Single substitutions in a nanobody against a horseshoe crab DPF motif protein

The starting design was a 125-residue nanobody, modelled with all three CDR loops against cysteine-rich DPF motif domain-containing protein 1-like isoform X1 from Limulus polyphemus. Every structure and every outcome here was computed, and none was measured. Residues are numbered sequentially along each chain, without an antibody numbering scheme.

Target sequence: MEQATGDENNDENCCRKFTCYMCGMTETFHYFGKRPPFLKSILFLEDVYLAKDPFSPAGEGIFLLLGGHCSLCKNIVCQAEECSIYFSKRFCLSCAKDNSLQFPPELRKAIKMSST

Starting nanobody: QVQLQESGGGLVQAGGSLRLSCAASGRTFSINAMGWFRKAPGKEREFVAAINWFDGDTYYADSVKGRFAFSRDNAKNTVYLQMNSLKPEDTAVYYCVAYNGNYIPIDNANAYAYWGQGTQVTVSS

Co-folded model of the target and the binder:
Amino acid sequence: MEQATGDENNDENCCRKFTCYMCGMTETFHYFGKRPPFLKSILFLEDVYLAKDPFSPAGEGIFLLLGGHCSLCKNIVCQAEECSIYFSKRFCLSCAKDNSLQFPPELRKAIKMSST
Amino acid sequence: QVQLQESGGGLVQAGGSLRLSCAASGRTFSINAMGWFRKAPGKEREFVAAINWFDGDTYYADSVKGRFAFSRDNAKNTVYLQMNSLKPEDTAVYYCVAYNGNYIPIDNANAYAYWGQGTQVTVSS
């Protein structure tokens, strides 16, 4: 299993914990970055946290995209619609609401509806 | 909707250069990446290059790395593919593509939602 490639030191634990700032979802992640060497067919446009699906077929198993960092507050957030949105960059829903005027009108409605 | 318009194709001798352009219009705020695929006769569509729409990071197929340079004009919704040291095997219809997700599915042409009409590049020996 490959180690995370970010600035994490891979301390005593070869896998690090992912905890979503918005909902508290916690998982062990196995990779952080844009260019996982085990997924040559995909290039991510943001640094992402990936978890290996323990039930996936050997070799080219399924990886679960956990989330990334909010581009404004830098907190770790999962990809659930109630936690973050991706528009050119990832924004936690809290930052998206606080900066809603910087989003296109179509997205402002979705941001507003997801919070009420 | 995003509309993509390619230009700059043509006939060139081996070793020559061409510059392809792709202009995007419509709901361009939904574009997160742009790229180029090519289709040669008798072959499947092949990934050529991609660019992250916002930070300008570029990605290339091994067959073109070092010869092709992909760039974006920040003042326009236009991207460019500079093709140098062209070979006969580069002969193909080149398609501009756009993607609105947070990743680029290099091997899966069917994942791209927006395609241009294509521009023919012919490299004679």
């Amino acid at each position: 299993m490959e180690q995370a490639t970010g600035d994490e030191n891979n301390d005593e634990n070869c896998c690090r914990k992912f905890t979503c700032y918005m909902c508290g979802m916690t998982e062990t992640f196995h990779y952080f970055g844009k260019r996982p060497p085990f997924l040559k067919s995909i290039l991510f446009l943001e640094d992402v946290y990936l978890a290996k699906d323990p039930f996936s077929p050997a070799g080219e198993g399924i990886f679960l995209l956990l989330g990334g960092h909010c581009s404004l507050c830098k907190n770790i957030v999962c990809q659930a619609e109630e936690c973050s949105i991706y528009f050119s960059k990832r924004f936690c829903l809290s930052c998206a609401k606080d900066n809603s005027l910087q989003f296109p009108p179509e997205l402002r409605k979705a941001i507003k509806m997801s919070s009420t | 909707q995003v509309q993509l318009q390619e230009s700059g194709g043509g006939l060139v001798q081996a070793g020559g250069s061409l510059r392809l352009s792709c202009a995007a219009s419509g709901r361009t705020f939904s574009i997160n990446a742009m790229g180029w695929f090519r289709k040669a006769p008798g072959k499947e569509r092949e990934f050529v290059a991609a660019i992250n729409w916002f930070d300008g990071d570029t990605y290339y197929a091994d067959s073109v790395k070092g010869r092709f340079a992909f760039s974006r004009d920040n003042a326009k919704n236009t991207v460019y593919l500079q093709m140098n040291s062209l070979k006969p095997e580069d002969t193909a219809v080149y398609y501009c593509v756009a993607y609105n997700g947070n990743y680029i599915p290099i091997d899966n042409a069917n994942a791209y939602a927006y395609w241009g009409q294509g521009t023919q590049v012919t490299v004679s020996s």

CDR3 lay along the target segment from Ser41 to Glu46, with nanobody Asn102, Ile104 and Ile106 making backbone hydrogen bonds to target Leu45, Leu43 and Ser41, respectively. CDR1 reached target Tyr86, Ser88, Pro104 and Glu106, while Asp57 in CDR2 formed a salt bridge with target Lys34. Each nanobody mutant was made from, and compared with, the best design so far, called the reference.

The first mutant had histidine in place of Phe29, a CDR1 residue that packed against target Pro104 and Glu106. Predicted affinity was essentially unchanged. Histidine kept Pro104 and traded Glu106 for target Phe87, so either ring appeared to suit this spot. The starting design remained the reference.

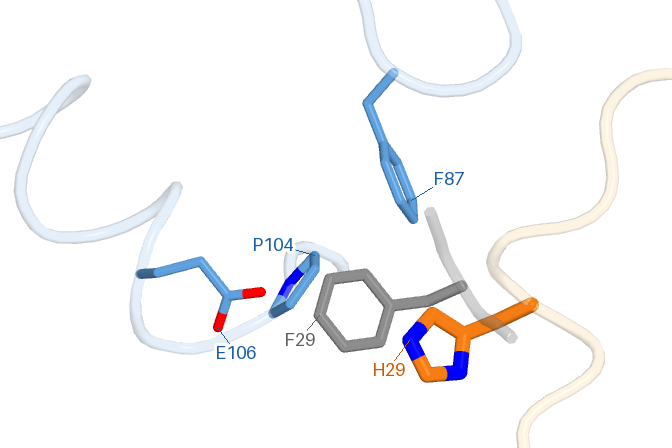
Histidine in place of Phe29 with target Phe87, Pro104 and Glu106, showing the old side chain in gray, the new one in orange and target residues in blue. Dashes in these pictures mark polar contacts in a single prediction; a bond that most other predictions lack is treated as absent in the text.

Next came proline in place of Asn102 in CDR3. Besides its backbone bond to target Leu45, the asparagine hydrogen-bonded to target Glu46 and rested on Tyr86. The substitution was predicted to weaken binding. No reliable pose emerged, which left the cause uncertain.

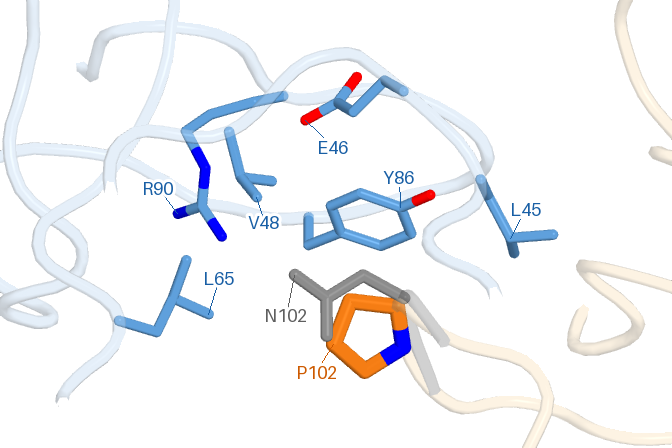
Proline in place of Asn102, with target Leu45, Glu46, Tyr86 and neighbors.

Further along CDR3, asparagine went in place of Pro105, which only grazed target Ser41. Predicted affinity was much higher, and this mutant became the reference. Asn105 packed against target Ile42, although nanobody Asn102 lost its hydrogen bond to target Glu46. Removing the rigid proline ring may have let the loop settle more comfortably along the target strand.

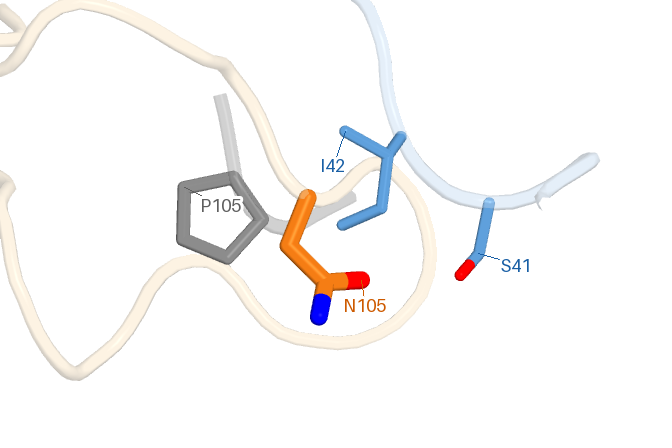
Asparagine in place of Pro105, with target Ser41 and Ile42.

Proline in place of Asn102 was then tried on this new background, where the asparagine held only the backbone bond to target Leu45 and the contact with Tyr86. Predicted affinity stayed about level, and the substitution was not kept. Proline preserved both interactions, presumably bonding through its carbonyl since it has no backbone NH. It may have cost less here because there was no Glu46 bond to lose, or because the loop no longer held another proline nearby.

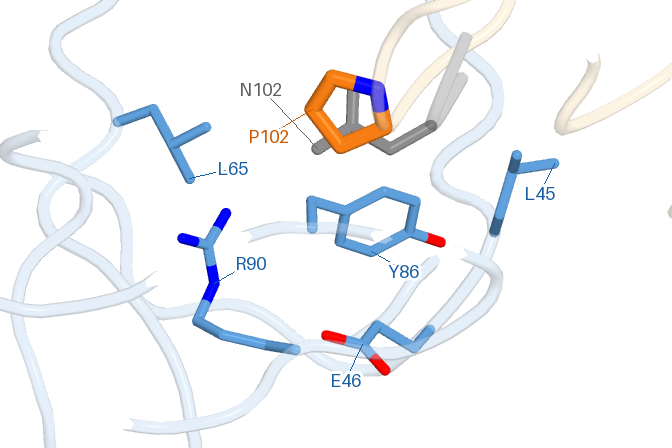
Proline in place of Asn102 on the Asn105 background, with target Leu45, Glu46, Tyr86 and neighbors.

Arginine in place of Asp107 reversed the charge of a CDR3 residue that lay against target Ser41. The mutant had lower predicted affinity. Arginine hardly reached Ser41, and contacts shifted widely: nanobody Tyr103 gained target Leu65, for example, while nanobody Asn52 and Ile104 both let go of target Leu45. The long, positive side chain may have disturbed how the loops were seated.

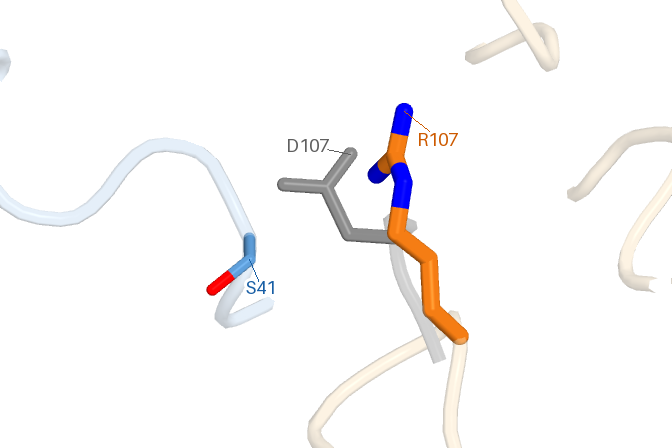
Arginine in place of Asp107, with target Ser41.

Another mutant carried tryptophan in place of Asn105, the CDR3 residue resting on target Ile42. This was predicted to weaken binding. Tryptophan touched both Ser41 and Ile42, and nanobody Asn102 recovered its bond to target Glu46, but nanobody Ile104 came off target Leu45. The bulky ring probably gained its contact at the expense of a neighbor's hydrophobic packing.

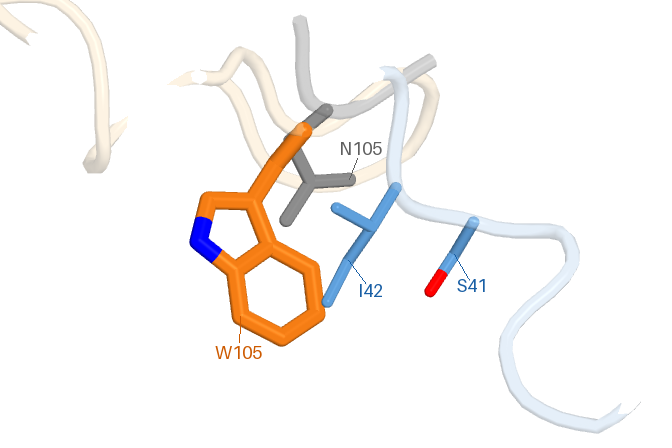
Tryptophan in place of Asn105, with target Ser41 and Ile42.

In CDR2, serine was put in place of Asn52, which hydrogen-bonded to the backbone of target Leu45. Predicted affinity rose, and the reference now carried Ser52 along with Asn105. Serine made no lasting contact with the target, but nanobody Asn102 again hydrogen-bonded to target Glu46 and also packed against it. The smaller residue may have left CDR3 room to fit more closely. The restored bond was unlikely to be the whole reason, since it had also appeared in the Arg107 and Trp105 mutants.

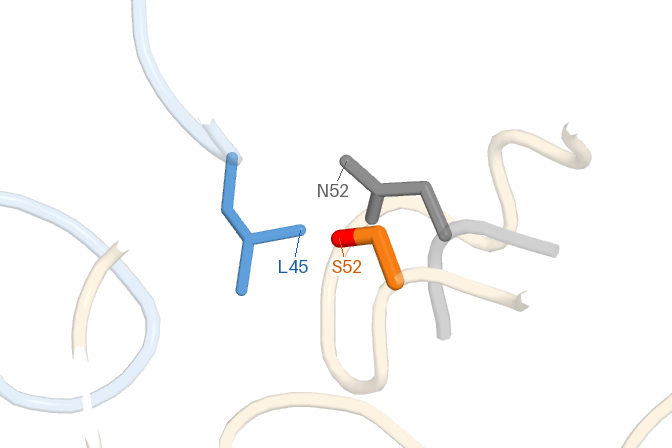
Serine in place of Asn52, with target Leu45.

Lysine in place of Tyr103 altered a CDR3 residue that packed against target Ile42 and Phe44. Predicted affinity fell sharply. Lysine kept Phe44 but lost Ile42, and nanobody Asn102 no longer packed on target Glu46. A thin, charged chain was probably a poor replacement for a broad aromatic ring over these hydrophobic side chains.

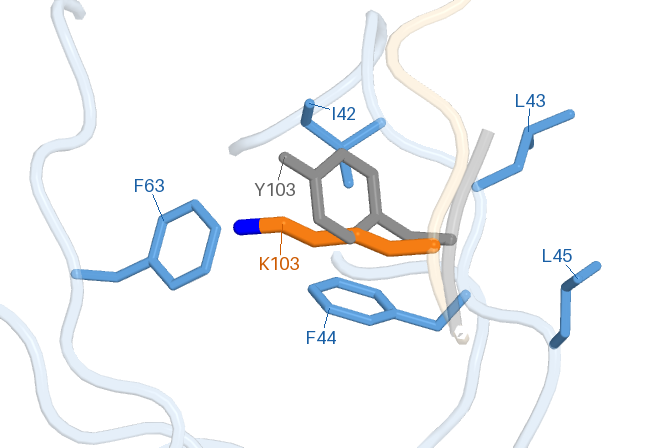
Lysine in place of Tyr103, with target Ile42, Leu43, Phe44, Leu45 and Phe63.

The following mutant had glutamine in place of Ile106, a CDR3 residue that bonded to the backbone of target Ser41 and packed on Ser41 and Leu43. Its predicted affinity was lower. Glutamine retained all of those contacts, so they did not explain the loss.

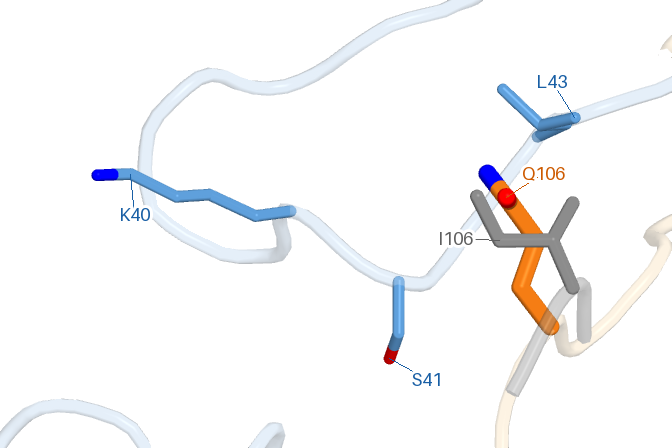
Glutamine in place of Ile106, with target Lys40, Ser41 and Leu43.

In CDR1, tyrosine went in place of Asn32, which rested on target Tyr86 and hydrogen-bonded to the backbone of Ser88. Weaker binding was predicted. Tyrosine spread across target Tyr86, Phe87 and Ser88, and its hydrogen bond went to the Tyr86 backbone instead. The wider contact may not have made up for the short amide's fit to Ser88.

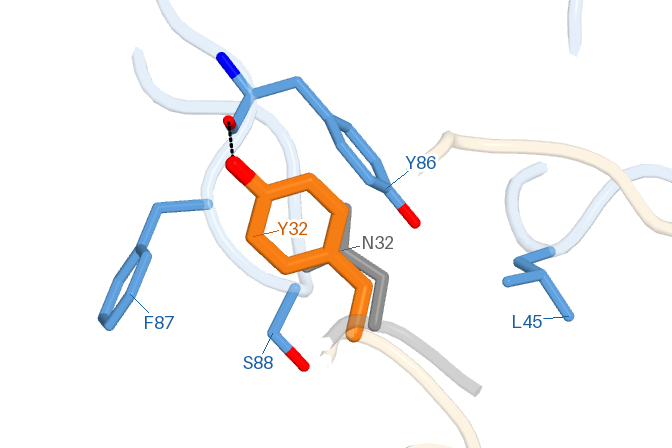
Tyrosine in place of Asn32, with target Leu45, Tyr86, Phe87 and Ser88.

Phenylalanine in place of Ile104 enlarged a CDR3 residue that bonded to the backbone of target Leu43 and packed against Leu45. Predicted affinity dropped. The backbone bond survived, but the ring lay on Leu43 and left Leu45. As with Trp105 and Arg107, the decline came with a loss of packing between this position and Leu45, which suggested that the contact mattered.

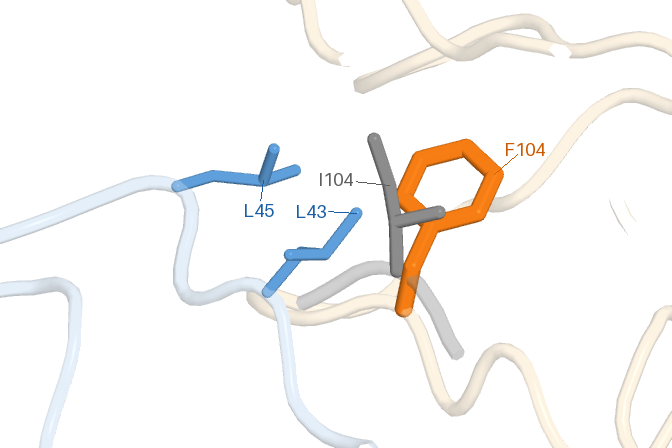
Phenylalanine in place of Ile104, with target Leu43 and Leu45.

Leucine in place of Ile106 moved the branch point of the side chain lying on target Ser41 and Leu43. There was no clear change in predicted affinity, and isoleucine stayed. Leucine kept the backbone bond and packing at Ser41 but lost Leu43, a contact that seemed dispensable at this position.

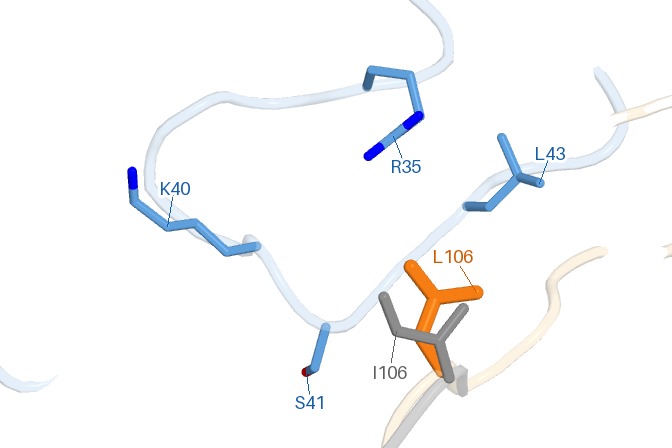
Leucine in place of Ile106, with target Arg35, Lys40, Ser41 and Leu43.

Lysine in place of Ile106 brought a positive charge to the same site beside target Ser41 and Leu43. Predicted affinity again held steady, leaving the reference as it was. Lysine reproduced the isoleucine's contacts, perhaps by packing with the hydrocarbon part of its chain. The position evidently did not require a purely hydrophobic residue, though why glutamine fared worse remained unclear.

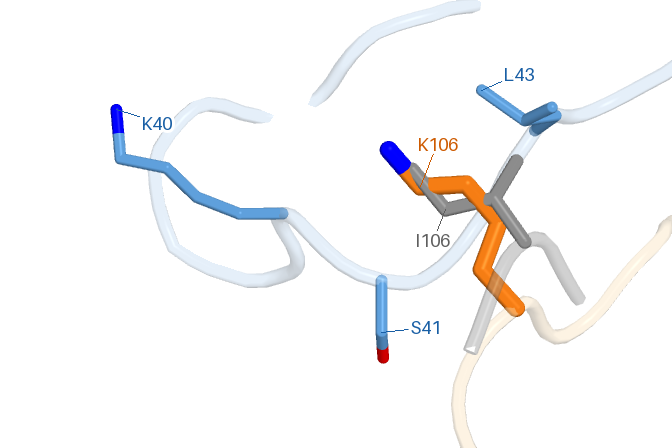
Lysine in place of Ile106, with target Lys40, Ser41 and Leu43.

Back in CDR2, glycine was put in place of Phe54, whose ring packed against target Ser88 and Lys89. The substitution was predicted to strengthen binding and was carried into the reference. Glycine only brushed those residues, and no new contact accounted for the gain. The ring may have been ill suited to this polar patch, or glycine may have eased the turn of the loop.

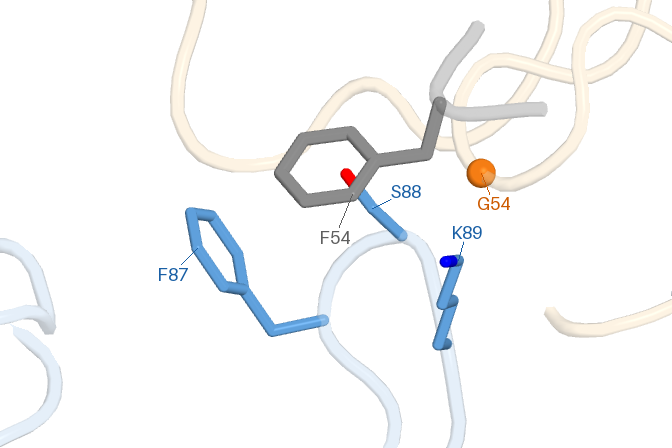
Glycine in place of Phe54, with target Phe87, Ser88 and Lys89.

Leucine in place of Ile106 was revisited with Gly54 present, the isoleucine still bonding to target Ser41 and packing on Ser41 and Leu43. Predicted affinity was comparable, so isoleucine was retained. This time leucine kept Leu43 as well as the Ser41 interactions. Its similar outcome with and without that contact suggested that the two isomers were interchangeable here.

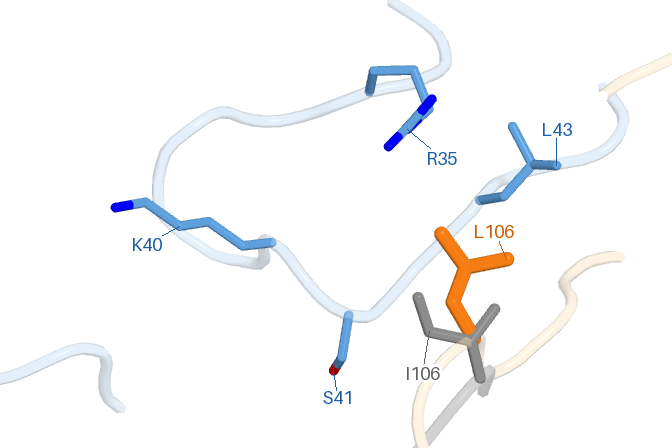
Leucine in place of Ile106 on the Gly54 background, with target Arg35, Lys40, Ser41 and Leu43.

The best design overall combined Ser52, Gly54 and Asn105. Its predicted affinity was far higher than that of the starting design, and its interface was modelled with confidence.

Final nanobody: QVQLQESGGGLVQAGGSLRLSCAASGRTFSINAMGWFRKAPGKEREFVAAISWGDGDTYYADSVKGRFAFSRDNAKNTVYLQMNSLKPEDTAVYYCVAYNGNYINIDNANAYAYWGQGTQVTVSS

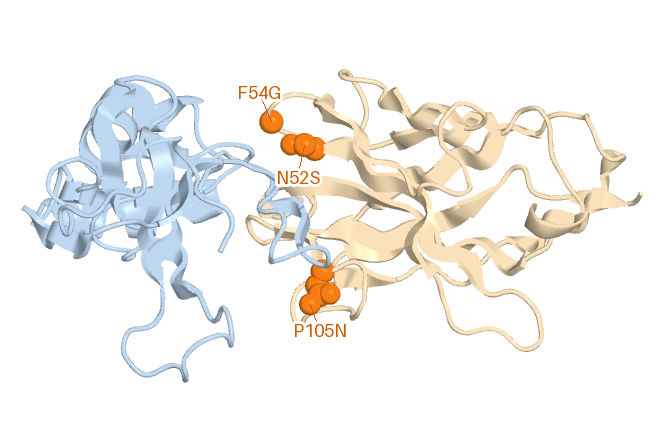
The final complex, with the target in pale blue, the nanobody in pale orange and the side chains that differ from the start as orange spheres.

Taken together, the predictions favored a CDR3 paired backbone to backbone with target Ser41, Leu43 and Leu45. Along that stretch, the nanobody did best with aromatic tyrosine at 103 over target Ile42 and Phe44, branched isoleucine at 104 against target Leu45, and asparagine at 105 rather than proline or tryptophan. Asn102 reached target Glu46 and Tyr86, while position 106 accepted isoleucine, leucine or lysine.

Around this core, the predictions favored small residues at nanobody positions 52 and 54, a short amide at 32 for the backbone of target Ser88, and either phenylalanine or histidine at 29 near target Pro104. Nanobody Asp55 and Asp57 formed salt bridges with target Lys34 in the final model, though neither was varied. The substitutions to avoid were lysine at 103 above all, then large rings at 32, 104 or 105, glutamine at 106, arginine at 107, and proline at 102 while Pro105 was present.